User: Which surface of the target does this nanobody cover? The target is a HEPN domain-containing protein from Spirosomataceae.

Target sequence: MEDQSENYKEEEIAYRVVRAAETLREAKALIAIEGWNGSANRLYYAAYYMVVALMIREGIKISSHDGAKHMLGLHFVETGRLDVRYSKIYGHLFNARQSGDYGTFIQYTPERILPLLEETEEFIAAIEQLLTN

Starting nanobody: QVQLQESGGGLVQAGGSLRLSCAASGSSLIFYDAGWYRQAPGKEREFVATIDGLGSTDYADSVKGRFTISRDNAKNTVYLQMNSLKPEDTAVYYCAVESVLGLPSREDYTYWGQGTQVTVSS

The predicted pose of the binder on its target:
């Protein structure tokens, strides 16, 4: 019973890591064809899947993107387990996921996306490190 | 950095069975695809079996139906069940893992164990 529950939990975490890896590859493919706004969306989801994996490992329930962002701050940033820099990166990615509002408040260019890719990979590495503890 | 330690090798009669284990430390196997490889004296290292992070497997033709790779992510261990062993299965067996994320901040994406000897006598 306890062993089966722990195995299920580990399988759910592994699935999210695979999804993150797939989604990061999608973001890079979009970057290669200059799909800047689309790549921003994929970068968010790659990071999101890693956050979901972390929440599953910690037993923290989330049911929304806002919830995931909130719980990351509450349980990891405020406790010092995750540097605040990474909360800032996640915030930028969180905003990137929204469908375009024709109001043009978010317009992604290579000058914005290429540094964001680097930051996303750093964020994912930081979550990976937390998951190995 | 992932460290891999194989165990379970040894001497066995043809037709017998062995179960190899590969215990990982330093990281979680949820971040890796895993595999078994073998090298007989004087030969190149050859693919035996792989298992991805979701449990999908692949095998060399020479071992299909006789060997089964499995993983237990909660125990951070990969296994190779070897049945119906033949003298030509005699080799050093290596566990290897490959990162599924492929992050540029990592120095290496692939890690190898030190190997365990399997000897099948006729």
């Amino acid at each position: 019973m306890e062993d089966q529950s722990e195995n299920y939990k580990e399988e759910e975490i592994a699935y999210r890591v695979v999804r993150a890896a797939e989604t990061l590859r999608e973001a890079k493919a979009l970057i290669a064809i200059e799909g800047w706004n689309g790549s921003a969306n994929r970068l968010y989801y790659a990071a999101y899947y890693m956050v979901v994996a972390l929440m599953i490992r910690e037993g923290i329930k989330i049911s929304s993107h806002d919830g995931a962002k909130h719980m990351l701050g509450l349980h990891f940033v405020e406790t010092g387990r995750l540097d605040v820099r990474y909360s800032k990166i996640y915030g930028h990615l969180f905003n990137a996921r929204q469908s375009g509002d024709y109001g043009t408040f978010i317009q992604y260019t290579p000058e914005r996306i290429l540094p964001l890719l680097e930051e996303t990979e750093e964020f994912i590495a930081a979550i990976e490190q937390l998951l190995t503890n | 950095q992932v460290q891999l330690q194989e165990s379970g090798g040894g001497l066995v009669q043809a037709g017998g069975s062995l179960r190899l284990s590969c215990a990982a430390s330093g990281s979680s196997l949820i971040f890796y695809d895993a595999g078994w490889y073998r090298q007989a004296p004087g030969k190149e290292r050859e693919f035996v079996a792989t298992i991805d992070g979701l449990g999908s497997t692949d095998y060399a033709d020479s071992v299909k139906g006789r060997f089964t790779i499995s993983r237990d992510n909660a125990k951070n261990t990969v296994y190779l069940q070897m049945n119906s062993l033949k003298p030509e299965d005699t080799a050093v067996y290596y566990c290897a893992v490959e990162s599924v994320l492929g992050l540029p901040s990592r120095e290496d994406y692939t890690y190898w164990g030190q190997g365990t000897q399997v000897t099948v006598s006729s």

Expert: It covers a helical surface, where the target's Ile13, Ala14, Val17, Val18, Ala21, Ile124, Ala125 and Leu131 offer nonpolar contacts alongside the acidic Glu121 and Glu128. The structures and binding effects described here all come from computation, not measurement. Numbering runs sequentially along each chain, with no antibody scheme.

From the binder's CDR1, Ile30 rests on Ile13 and Ala14, and Phe31 on Val17, Glu128 and Leu131. Leu54 in CDR2 meets Tyr15 and Val18. CDR3 supplies Val100, Leu101, Leu103, Pro104 and Arg106. Each trial makes replacements in the binder and is compared with the running best, initially this design.

User: What does Phe31His/Leu103His do?

Expert: It ranks far lower. Both original side chains cover nonpolar surface, Leu103 lying against the target's Glu121, Ile124 and Ala125. With the histidines, no reliable binding arrangement emerges. Burying polar rings is plausibly costly, though the two effects cannot be separated here.

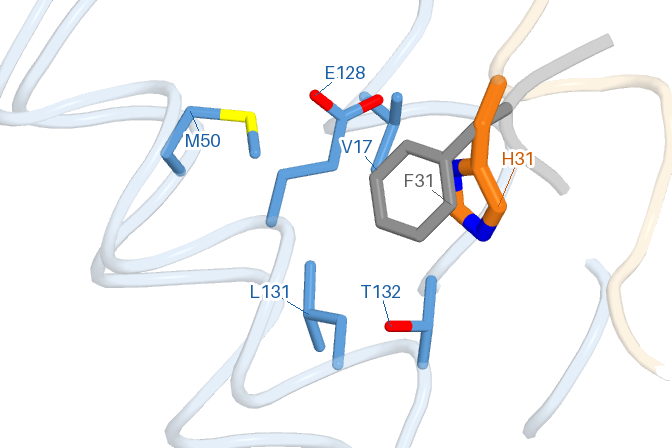
Phe31His near the target's Val17, Glu128 and Leu131, with the old side chain gray, the new one orange and target residues blue. Dashes in these pictures mark polar contacts in a single prediction; the description keeps to bonds found in a majority of the models.

User: And Phe31Asn/Leu101Tyr?

Expert: Predicted affinity falls sharply. The binder's Leu101 normally sits among the target's Val17, Ala21 and Ile124, but this variant has no dependable placement. Asparagine gives up the ring at 31, while tyrosine brings bulk and a hydroxyl to 101. Either could be responsible.

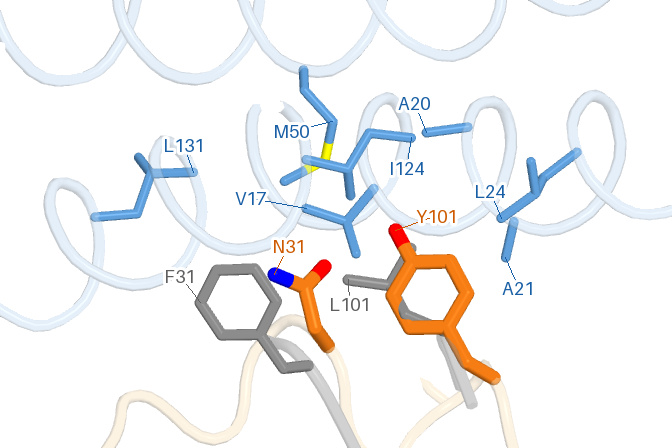
Phe31Asn/Leu101Tyr laid onto the earlier design's pose, near the target's Val17, Ala21, Ile124 and Leu131.

User: How does Gly102Lys fare in CDR3?

Expert: The modelled interface deteriorates severely. Gly102 has no lasting contact with the target, and the lysine variant cannot be positioned with confidence, so contacts do not explain the result. Glycine's flexibility may matter in this version of the loop.

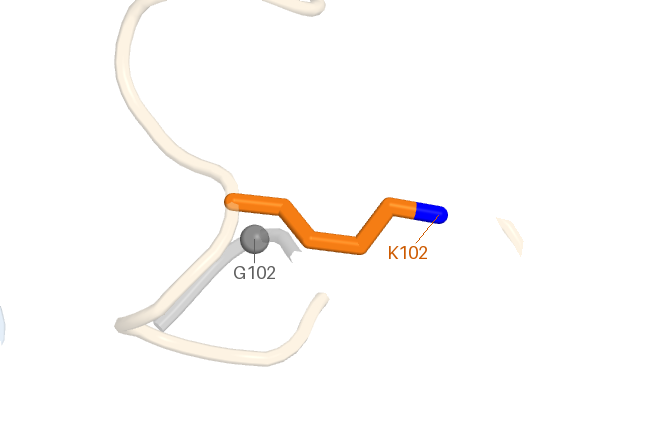
Gly102Lys, with no target residue close enough to be drawn.

User: What about Ser99Arg, in the same loop?

Expert: This ranks much lower. The binder's Ser99 makes no consistent target contact, and with arginine the complex is uncertain. A long, charged side chain might disturb the loop, but there are no contacts to confirm that. The starting design remains the running best.

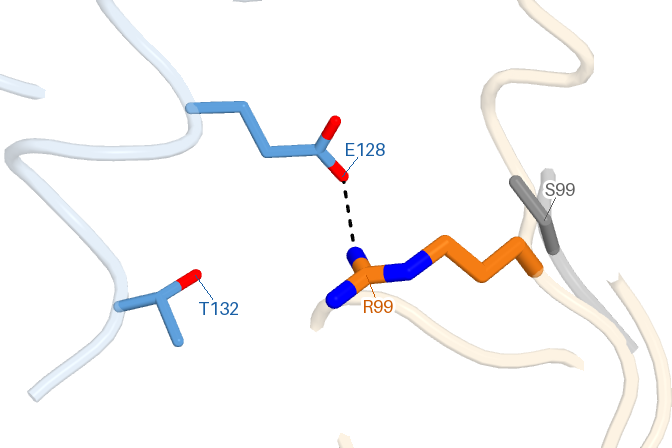
Ser99Arg with the target's Glu128 and Thr132.

User: What happens with Ile30Val/Arg106His?

Expert: Predicted affinity rises, and this becomes the running best. Val30 keeps isoleucine's contacts with the target's Ile13 and Ala14, so a smaller branched side chain seems sufficient. At binder position 106, a salt bridge to the target's Glu128 becomes a hydrogen bond. The contacts offer no obvious reason for the gain, and neither replacement can be credited alone.

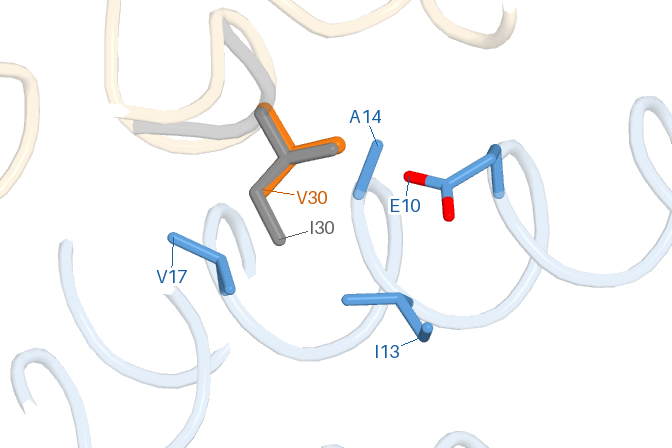
Ile30Val beside the target's Glu10, Ile13, Ala14 and Val17.

User: What comes of Phe31Val/Leu101Ser?

Expert: The design ranks far lower. In the running best, Phe31 also reaches the target's Thr132, and Leu101 reaches Met50. Shrinking both, and making one polar, leaves no convincing docked arrangement. Too little nonpolar surface probably remains to cover the target's Val17, which both originals touch.

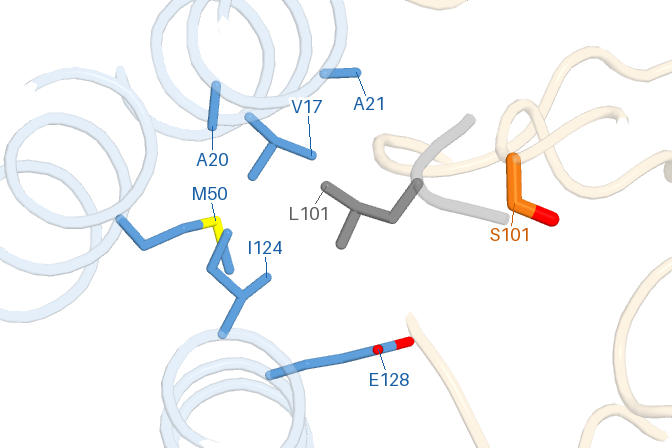
Leu101Ser laid onto the earlier design's pose, near the target's Val17, Ala21, Met50 and Ile124.

User: And Leu101Ile alone?

Expert: It ranks lower, so Leu101 stays. Isoleucine touches the same target residues, Val17, Ala21, Met50 and Ile124, and the binder's Val100 gains contact with Val18. These contacts do not account for the drop. Isoleucine branches closer to the backbone, which may fit this version of the loop less well.

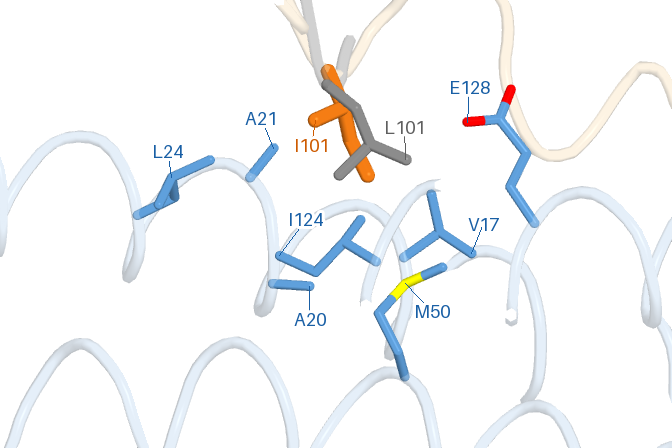
Leu101Ile among the target's Val17, Ala21, Met50 and Ile124.

User: What does Gly53Ala do in CDR2?

Expert: The modelled interface improves, and Ala53 joins the running best. Like glycine, it only grazes the target's Ala14 and Val18, but the neighboring binder residue Leu54 now rests against Ala14. The benefit may be indirect, with alanine restricting the backbone and helping to seat the leucine.

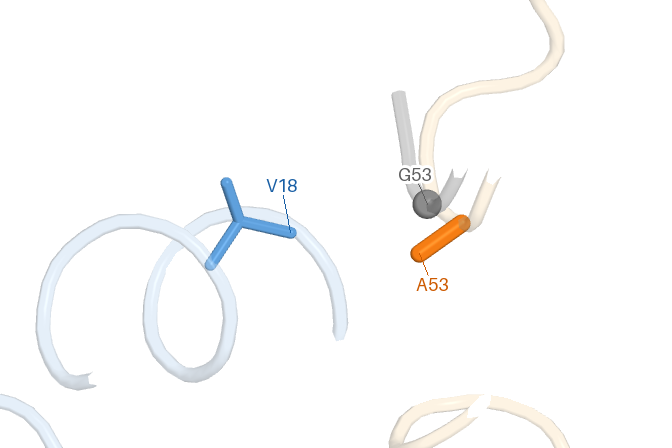
Gly53Ala beside the target's Val18.

User: How does Leu101Ile/Gly102Lys/Pro104Ala compare?

Expert: It ranks higher, and all three replacements carry forward. In the Ala53 design, Leu101 touches the target's Val17, Ile124 and Glu128. Ile101 keeps Val17 and Ile124 and trades Glu128 for Ala21 and Met50, a more nonpolar setting. Where Gly102 merely brushes the target's Lys28, Lys102 hydrogen-bonds to it through its backbone. Ala104 swaps proline's packing against Glu121 for a backbone hydrogen bond, and the binder's Val100 gains Val18.

Leu101Ile and Gly102Lys each rank lower alone in earlier designs, so context evidently matters. Removing proline frees a backbone NH and may let the loop settle differently, but no trial isolates that replacement.

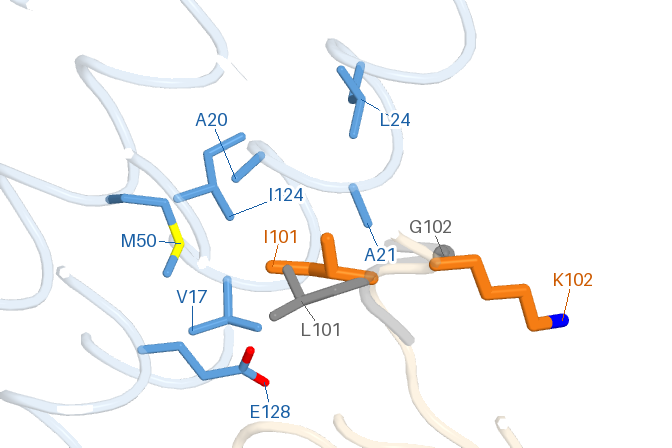
Leu101Ile and Gly102Lys, with the target's Val17, Ala21, Met50 and Ile124.

User: What follows from Lys102Val?

Expert: Predicted affinity falls, and Lys102 is retained. The backbone hydrogen bond to the target's Lys28 survives, but the binder's Val100 loses Val18. Valine's branching may alter the loop's shape, so the side chain could matter even though the backbone makes the contact.

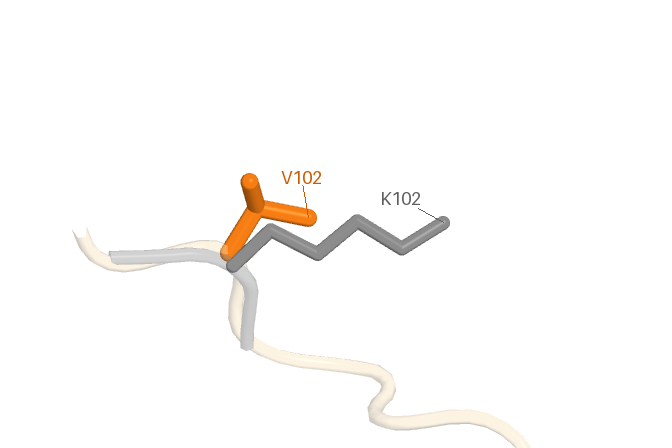
Lys102Val, with no target residue near enough to be shown.

User: And Ile101Phe?

Expert: This ranks lower. The ring keeps isoleucine's partners and adds the target's Ala20. The binder's Val100 moves from Val18 to Ala21 and gains a backbone hydrogen bond to Arg25, while Leu103 loses Glu121 and Ile124. The larger side chain appears to fit at the expense of its neighbor's packing.

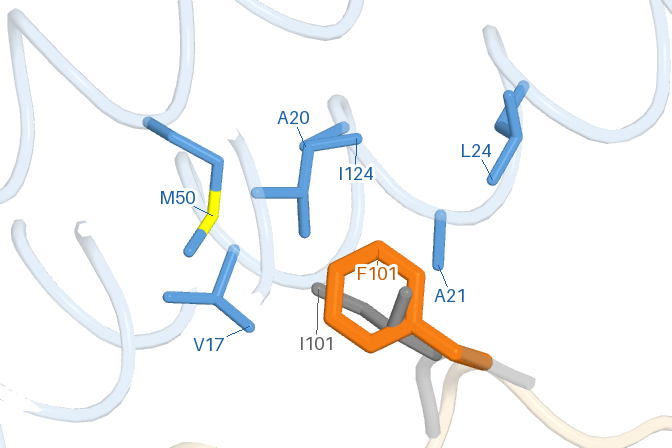
Ile101Phe among the target's Val17, Ala20, Ala21, Met50 and Ile124.

User: What is the effect of Phe31Tyr/Ile101Met?

Expert: The modelled interface deteriorates greatly, and the binder shifts on the target. Both positions still touch Val17, but Tyr31 leaves Glu128 and Leu131 for Glu10, Ile13 and Ala14, while Met101 leaves Ala21, Met50 and Ile124 for Glu128 and Thr132.

The binder's Leu103 and Ala104 gain backbone hydrogen bonds to Glu128. However, Val30 loses the target's Ile13, Leu54 loses Ala14, and the framework residue Asn73 loses Glu10. The new bonds apparently cannot repay the lost packing, and either replacement might drive the shift.

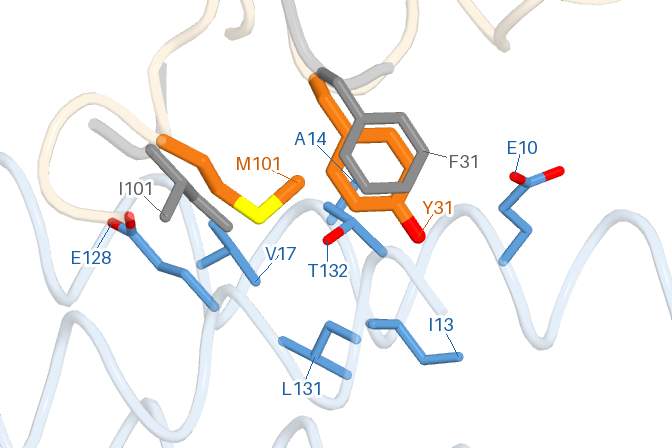
Phe31Tyr/Ile101Met with the old binder laid onto the new pose, near the target's Ile13, Val17, Glu128 and Thr132.

User: How about Leu54Phe/Ser105Pro?

Expert: Predicted affinity falls steeply. In the running best, Leu54 lies against the target's Ala14 and Val18, and Ser105 only skims Glu121. The variant yields no trustworthy placement. Extra bulk in CDR2 or a constrained backbone in CDR3 could each contribute.

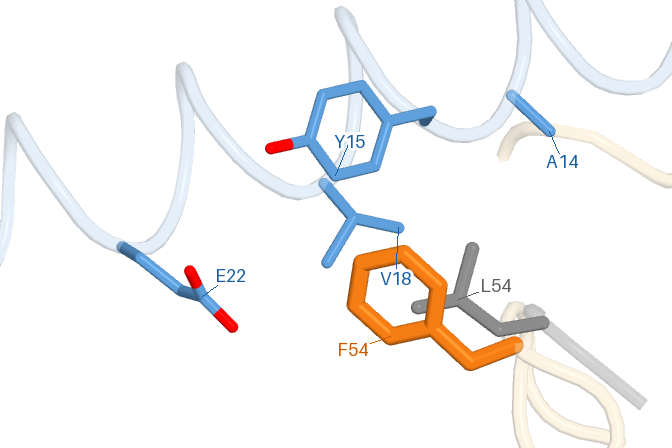
Leu54Phe near the target's Ala14, Tyr15, Val18 and Glu22.

User: And Leu54Phe by itself?

Expert: It also ranks far lower. Phe54 keeps the target's Val18 but exchanges Ala14 for Tyr15. This replacement is therefore enough for a large drop without the proline. A flat ring seems to fit this spot less well than leucine, although both are hydrophobic.

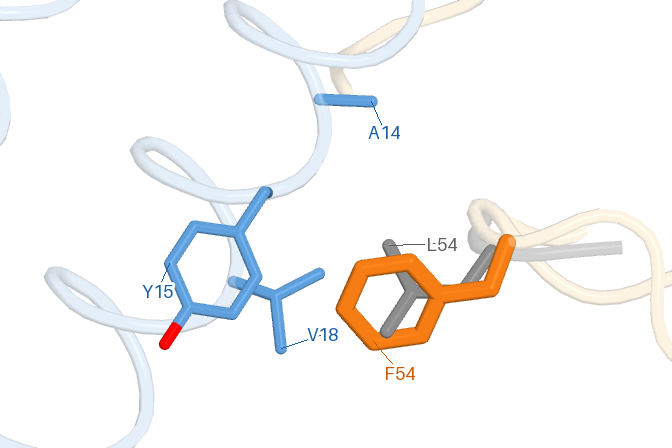
Leu54Phe beside the target's Ala14, Tyr15 and Val18.

User: What does Phe31His do alone?

Expert: The modelled interface deteriorates markedly. His31 still meets the target's Val17 and Glu128 but loses Leu131. Elsewhere, the binder's Val100 loses Val18 and Ile101 loses Ala21. The smaller, more polar ring probably covers this patch poorly, with effects that spread to CDR3.

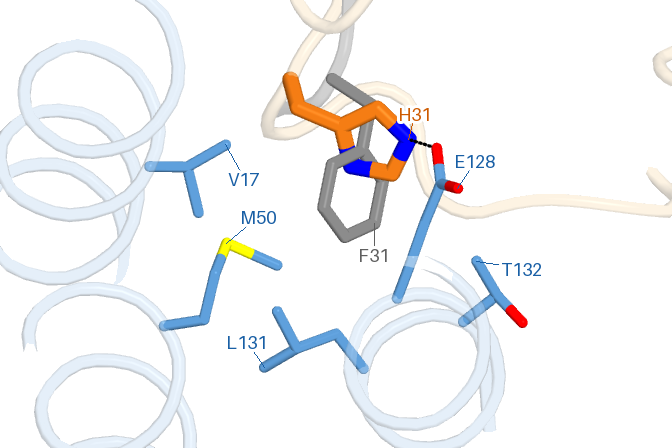
Phe31His near the target's Val17, Glu128 and Leu131.

User: What about Leu103Asn?

Expert: It ranks lower. Asn103 stays against the target's Glu121 and hydrogen-bonds to its backbone, but gives up leucine's contacts with Ile124 and Ala125. The binder's Val100 also loses Val18. The polar bond seems a poor exchange for covering that nonpolar surface.

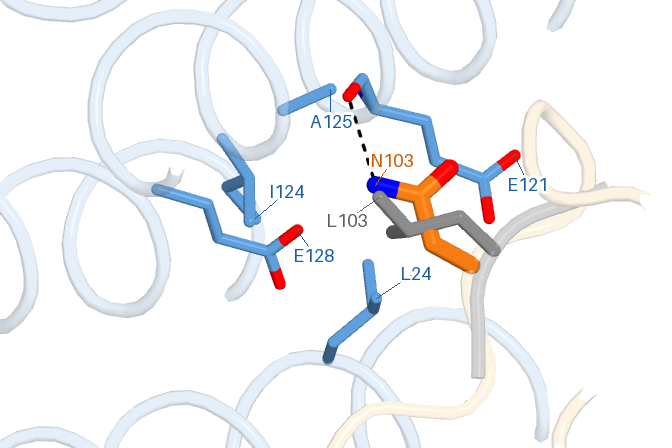
Leu103Asn near the target's Glu121, Ile124 and Ala125.

User: Which design is best overall, and what does this target want from a binder?

Expert: The best carries Ile30Val/Gly53Ala/Leu101Ile/Gly102Lys/Pro104Ala/Arg106His. It ranks far higher than the start, and its interface is predicted with confidence.

Final sequence: QVQLQESGGGLVQAGGSLRLSCAASGSSLVFYDAGWYRQAPGKEREFVATIDALGSTDYADSVKGRFTISRDNAKNTVYLQMNSLKPEDTAVYYCAVESVIKLASHEDYTYWGQGTQVTVSS

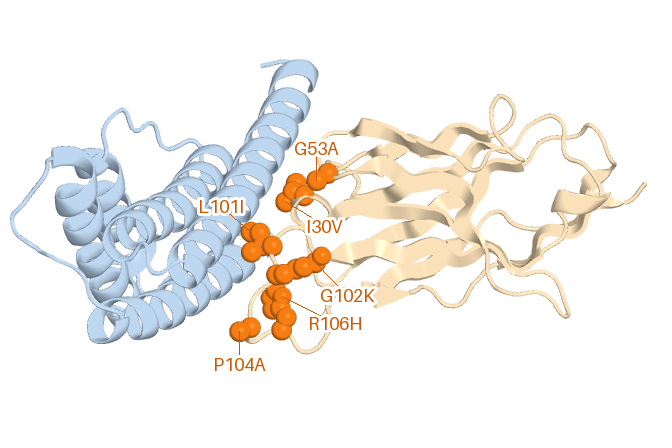
The whole final complex, with the target pale blue, the binder pale orange and side chains that differ from the start as orange spheres.

The predictions favor well-fitted hydrophobic side chains across these helices. The binder's Phe31 covers the target's Val17, Glu128 and Leu131, and every variant replacing it ranks far lower. Medium-sized aliphatic side chains suit the other main sites, with Leu54 on Ala14 and Val18, Ile101 among Val17, Ala21, Met50 and Ile124, and Leu103 on Glu121, Ile124 and Ala125. Smaller contacts come from Val30 on Ile13 and Ala14, Val100 on Val18, and Asn73 on Glu10.

They also favor alanine at binder position 53 and the combination of Ile101, Lys102 and Ala104, in which the latter two form backbone hydrogen bonds to the target's Lys28 and Glu121. Those CDR3 residues are best treated as a set. The predictions argue against polar side chains at binder positions 31 and 103, aromatic rings at 54 and 101, arginine at 99, valine at 102, and gaining hydrogen bonds at the cost of nonpolar packing.